Designing a minibinder for a bacterial Roadblock/LAMTOR2 domain

The surface our binder covers is mostly helical, with neighbouring loop and strand residues completing the site. It mixes oily side chains with lysines, an arginine and an aspartate. The target is a bacterial Roadblock/LAMTOR2 domain-containing protein, and the 63-residue binder meets it with two helices.

Target sequence: MAKLDQLIREIQTELGADFLYMEVVGSDGLSIAGANLTSLDVAAVAARLTMVVKLAGKVADKLNLGEVEENLITVDKGYSLMHELGDGSYFVVLGLARDAALGVARMLMKDYSEQLWDAIPR

Starting binder: MHPLVKDNAEWLSDLAERALEAKEKTGSKKAADANQSLIEDLNEIKAEVLEADRERMAREAGQ

Every structure and outcome here is computed, not measured. Each design is compared with the baseline, the best design so far.

How would swapping the binder's asparagine 8 to alanine, leucine 38 to phenylalanine and aspartate 53 to leucine change its engagement with the target? Prediction: it weakens engagement. On the first helix, Ala8 touches the target's Ala47, Arg48 and Met51 but lacks asparagine's hydrogen bonds. On the second, Phe38 gains contact with target Leu55, and Leu53 with target Leu30. The lost hydrogen bonds may outweigh that packing, though we cannot separate the swaps.

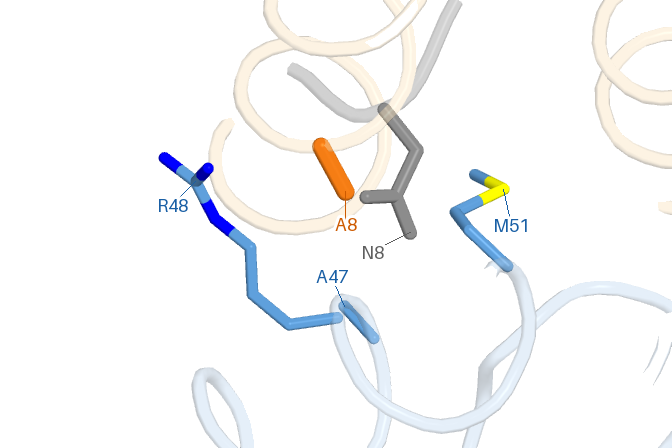
Asparagine 8 to alanine beside target Ala47, Arg48 and Met51, with the old side chain gray, the new one orange and the target's residues blue. Each close-up shows one of several predicted models, with close polar atoms joined by dashes; the text goes by what most predictions agree on, which may be fewer bonds.

Does swapping aspartate 7 to leucine, on the first helix, favour or disfavour binding? Prediction: it strongly disfavours binding. Asp7 forms a salt bridge with the target's Arg48, which uncharged leucine cannot do. The variant has no reliable modelled pose, so we can only infer that this charge pair helps position the helix.

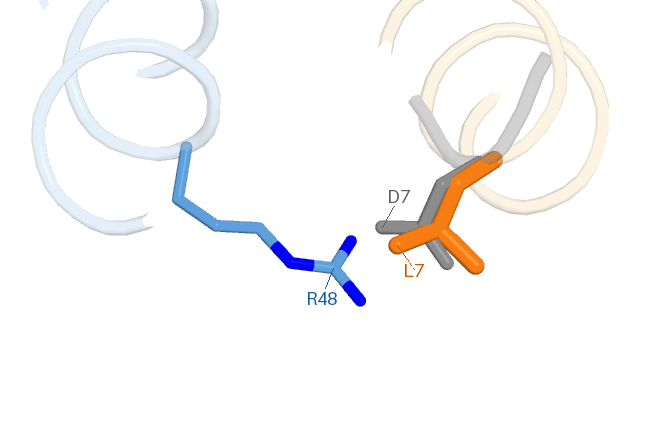
Aspartate 7 to leucine, with target Arg48.

What's the binding outcome of aspartate 53 to tyrosine, on the second helix? Prediction: an improvement. Asp53 sits near the target's Asp28, negative against negative. Tyrosine removes that charge and rests against target Leu30, while the binder's Leu4 gains contact with target Ala43. Relief from repulsion is a likely explanation. This design becomes the baseline.

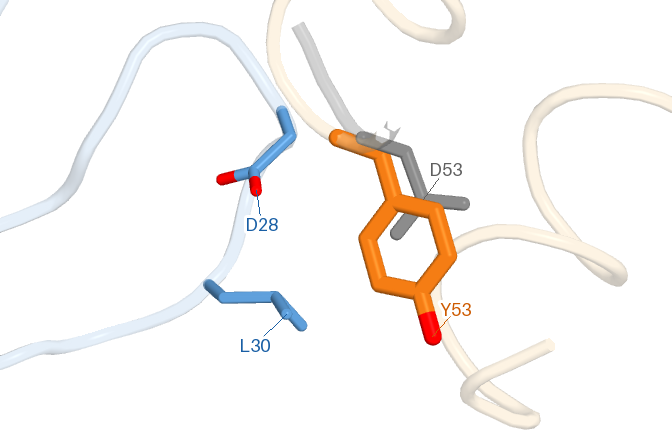
Aspartate 53 to tyrosine, with target Asp28 and Leu30.

Does the asparagine 8 to aspartate variant weaken or strengthen the association? Prediction: it weakens it greatly. Asn8 hydrogen-bonds to the target's Arg48 and to the backbone of Ala47. Asp8 forms a salt bridge with Arg48 instead, but the binder's Asp7 loses its own, and Leu4 leaves target Leu30. The adjacent acids may compete for one arginine, and aspartate lacks the amide's ability to donate a hydrogen bond.

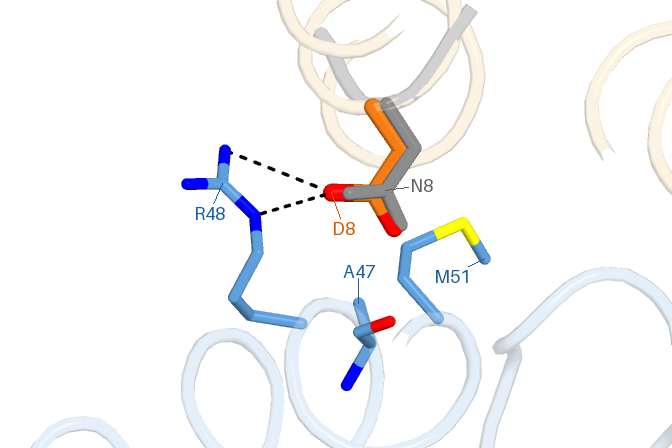
Asparagine 8 to aspartate, with target Ala47, Arg48 and Met51.

How would tryptophan 11 to glutamine, on the first helix, change engagement? Prediction: it weakens engagement. The broad ring lies against the target's Arg48 and Met51. Glutamine keeps only Met51, which the binder's Val49 stops touching. A smaller, polar side chain probably covers this patch less well.

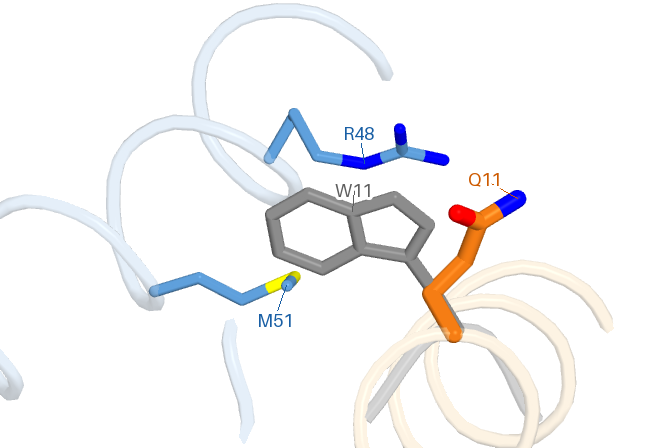
Tryptophan 11 to glutamine, with target Arg48 and Met51.

Would tryptophan 11 to proline favour or disfavour binding? Prediction: it strongly disfavours binding. The model cannot place this binder with confidence. Proline removes the ring that covers target Arg48 and Met51 and, lacking a backbone amide hydrogen, may also disrupt the helix.

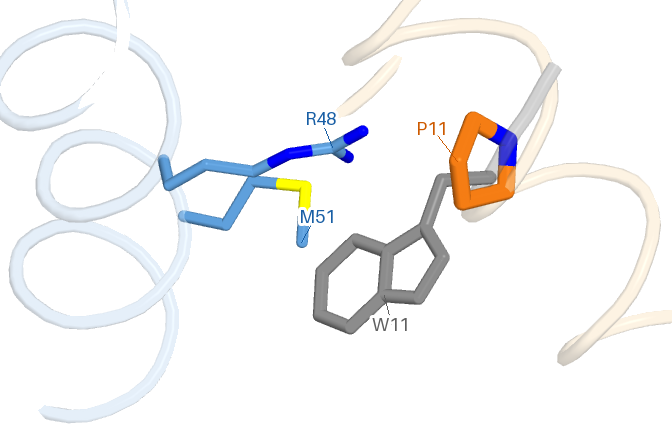
Tryptophan 11 to proline, with target Arg48 and Met51.

What happens to binding with asparagine 35 to leucine, on the second helix? Prediction: a reduction. Neither side chain makes lasting contact with the target, so the contacts do not explain this result.

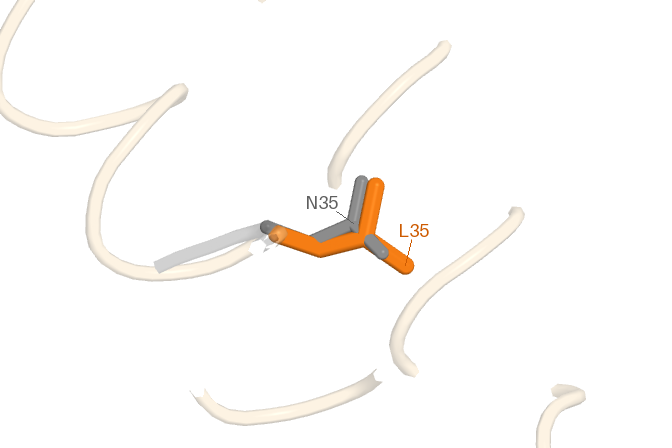
Asparagine 35 to leucine, with no target residue near enough to draw.

Does tyrosine 53 to serine weaken or strengthen the association? Prediction: it does neither. Serine gives up the ring's contact with target Leu30 and only grazes Asp28. This suggests that the earlier gain owes more to removing the negative charge than to adding a ring. The baseline keeps Tyr53.

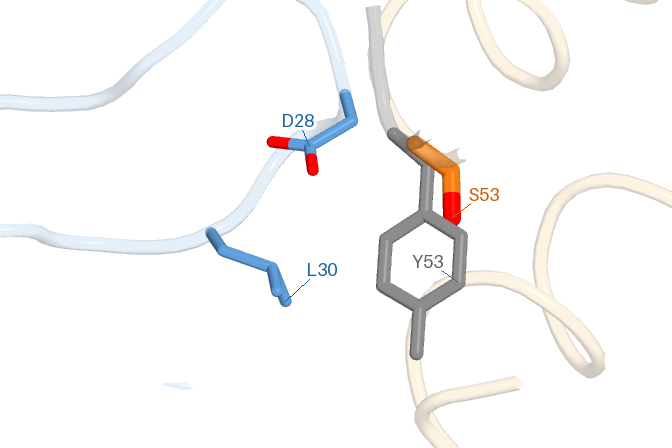
Tyrosine 53 to serine, with target Asp28 and Leu30.

How would tryptophan 11 to aspartate change engagement? Prediction: it weakens engagement greatly. Asp11 makes a salt bridge with target Arg48, but the binder's Asp7 loses its bridge, and neither position 11 nor Val49 now touches target Met51. Changing the arginine's partner apparently cannot pay for the lost hydrophobic cover.

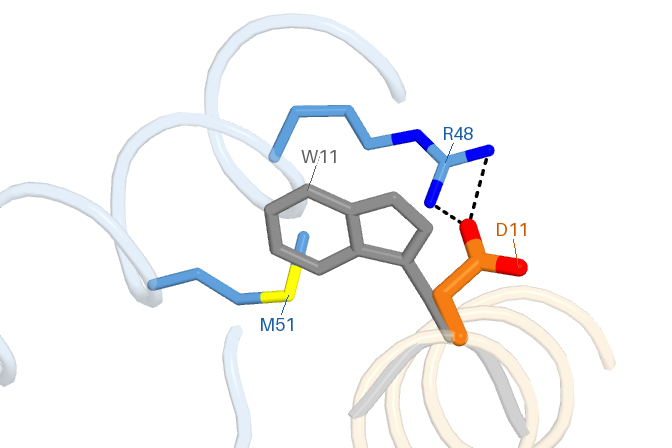
Tryptophan 11 to aspartate, with target Arg48 and Met51.

Do glutamate 17 to arginine, aspartate 41 to serine and isoleucine 45 to valine together favour or disfavour binding? Prediction: they favour binding. Position 17, on the first helix, has no stable target contact before or after. On the second, Ser41 still touches target Lys58 but loses the salt bridge to Lys62, while Val45 keeps isoleucine's contacts with Lys54, Leu55 and Lys58. The binder's Leu42 now reaches target Leu55. Smaller side chains may let the helix settle better, but no single swap can take the credit. All three enter the baseline.

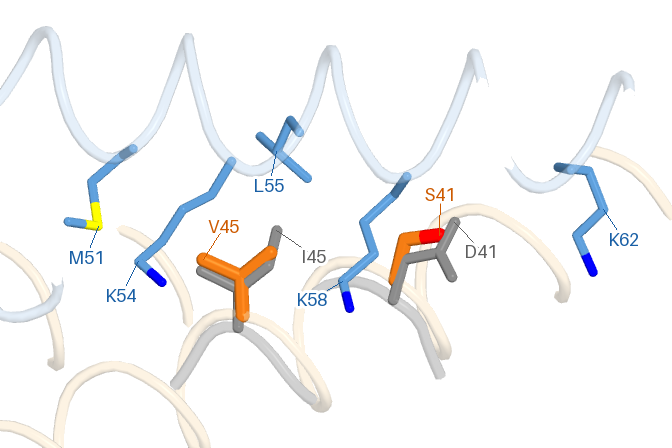
Isoleucine 45 to valine and aspartate 41 to serine, with target Met51, Lys54, Leu55, Lys58 and Lys62.

What's the binding outcome of asparagine 8 to valine, serine 41 to tryptophan and glutamate 44 to tryptophan? Prediction: a large reduction. Trp41 spreads over the target's Leu55, Lys58, Val59 and Lys62. Nearby, Trp44 lies against Lys54 and Lys58, giving up the salt bridge to Lys58. Val8 has none of asparagine's hydrogen bonds, and the binder's Leu4 loses target Leu30 and Ala47. Added bulk seems a poor trade for these interactions, though the blame cannot be divided.

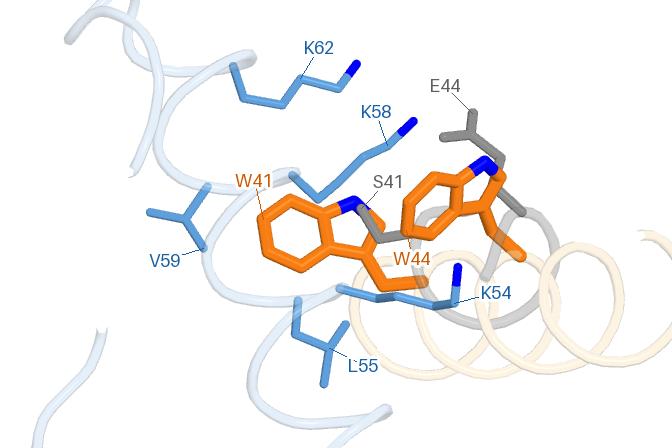
Serine 41 to tryptophan and glutamate 44 to tryptophan, with target Lys54, Leu55, Lys58, Val59 and Lys62.

Does leucine 42 to alanine, on the second helix, weaken or strengthen the association? Prediction: it strengthens it. Alanine only brushes the target's Leu55, where leucine makes real contact. However, the binder's Trp11 now reaches Leu55 and its Glu40 pairs with target Lys62, although Leu12 loses its hold on target Met51. Trimming one side chain may give others room to fit. Ala42 joins the baseline.

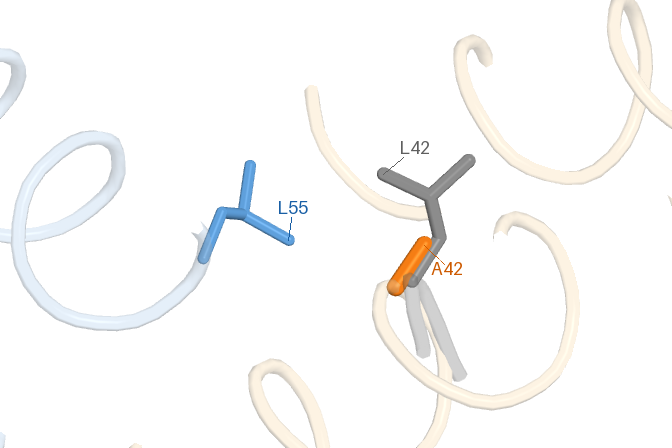
Leucine 42 to alanine, with target Leu55.

How would leucine 4 to alanine, early in the first helix, change engagement? Prediction: it weakens engagement. Leu4 nestles among the target's Leu30, Ala43, Ala44 and Ala47, whereas alanine just skims Leu30 and Ala47. A methyl group is probably too short to fill this nonpolar patch.

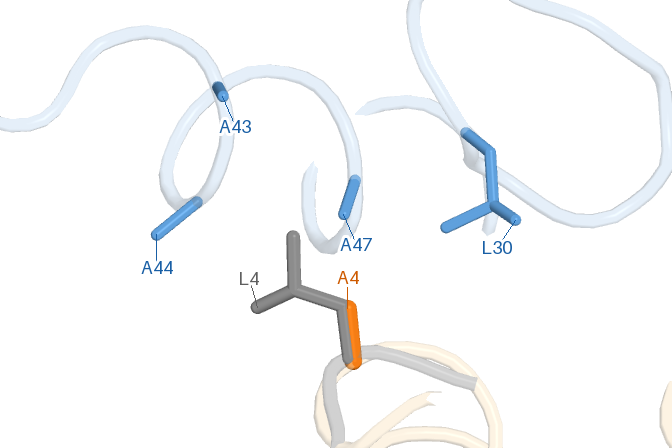
Leucine 4 to alanine, with target Leu30, Ala43, Ala44 and Ala47.

Do tryptophan 11 to phenylalanine, leucine 12 to phenylalanine and arginine 56 to alanine favour or disfavour binding? Prediction: they strongly disfavour binding. Phe11 keeps target Arg48 and Met51 but misses Leu55, and neighbouring Phe12 gains contact with Met51. On the second helix, Ala56 loses arginine's salt bridge to target Asp28 and its contact with Leu30, while Val45 loses target Leu55 and Val49 loses Met51. Poorer packing, the missing bridge or both could be responsible.

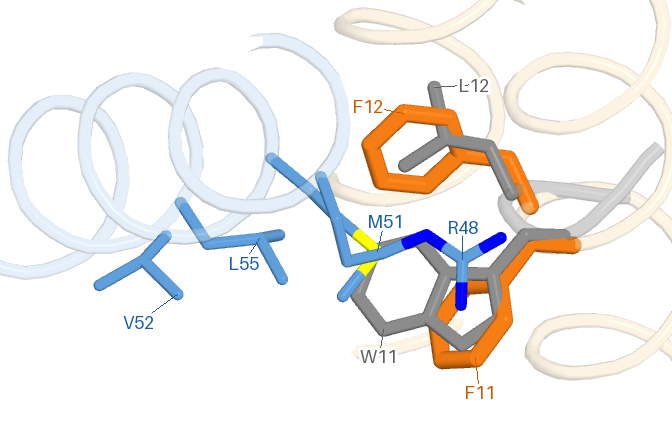
Tryptophan 11 to phenylalanine and leucine 12 to phenylalanine, with target Arg48, Met51, Val52 and Leu55.

What's the binding outcome of serine 41 to glycine, glutamate 48 to arginine and valine 49 to glutamate, all on the second helix? Prediction: a large reduction. No trustworthy pose emerges, so we reason from the baseline. There Glu48 pairs with target Lys54 and Lys58, which arginine should repel. Val49 touches target Asp28, Met51 and Lys54, so glutamate would put an acid beside an acid. Glycine may also loosen the helix. Any of these could contribute.

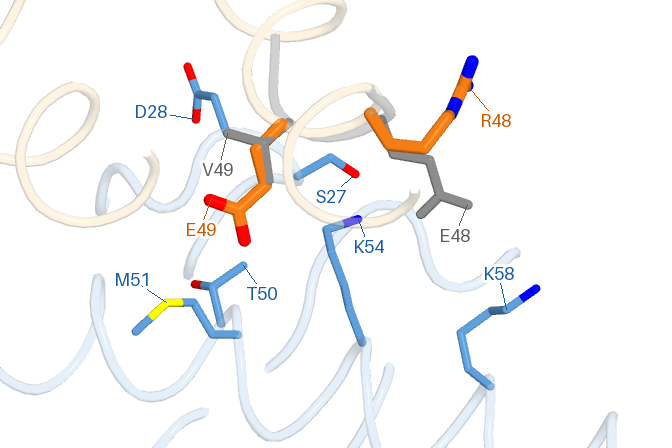
Valine 49 to glutamate and glutamate 48 to arginine, with target Asp28, Met51, Lys54 and Lys58 among the residues shown.

Does leucine 4 to glutamate weaken or strengthen the association? Prediction: it weakens it. Glu4 keeps the target's Ala44 and Ala47 but loses Leu30 and Ala43, and finds no charged partner. Taken with the alanine result, this suggests the position needs both size and hydrophobicity.

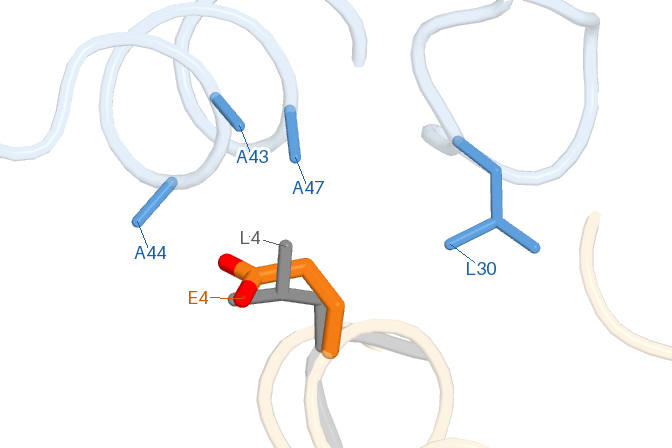
Leucine 4 to glutamate, with target Leu30, Ala43, Ala44 and Ala47.

How would tryptophan 11 to glutamate change engagement? Prediction: it weakens engagement greatly. Of the ring's target partners, Arg48, Met51 and Leu55, glutamate retains only Met51. The binder's Asp7 again loses its bridge to Arg48. As with aspartate, an acid here seems both to strip away packing and to disturb that pairing.

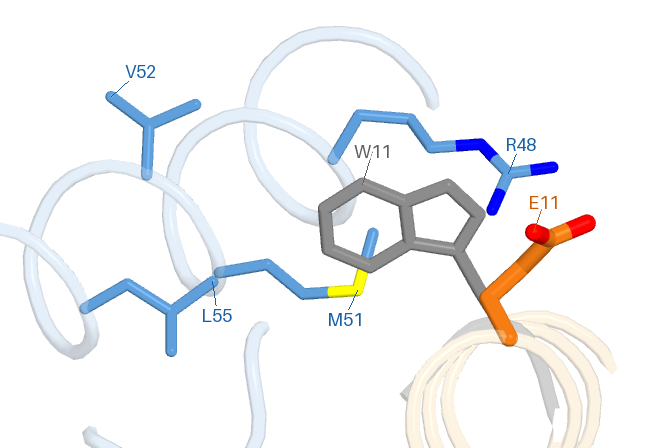
Tryptophan 11 to glutamate, with target Arg48, Met51, Val52 and Leu55.

The best design overall carries glutamate 17 to arginine, aspartate 41 to serine, leucine 42 to alanine, isoleucine 45 to valine and aspartate 53 to tyrosine. It is predicted to bind far better than the start, with a confidently modelled interface.

Final binder: MHPLVKDNAEWLSDLARRALEAKEKTGSKKAADANQSLIESANEVKAEVLEAYRERMAREAGQ

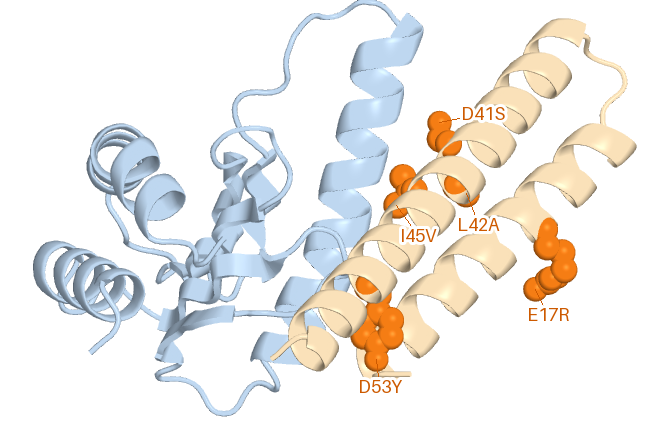
The final complex, with the target pale blue, the binder pale orange and the side chains that differ from the start as orange spheres.

So what does this target want? On the binder's first helix, the predictions favour a sizeable hydrophobic residue, Leu4, against the target's leucine and alanine patch, and the broad ring of Trp11 over target Arg48, Met51 and Leu55. Between them, they favour acidic Asp7 and neutral, hydrogen-bonding Asn8, both facing Arg48.

On the second helix, they favour a small residue at 42 and an uncharged one at 53. Compact Ser41 and Val45, nonpolar Val49, Glu44 and Glu48 facing the target's lysines, and Arg56 opposite target Asp28 also belong to the favoured interface, though their evidence comes only from combined swaps. The predictions argue against acids at 4, 8, 11 and 53, against shrinking Leu4 or Trp11, against proline at 11, and against trading charge pairs for hydrophobic bulk.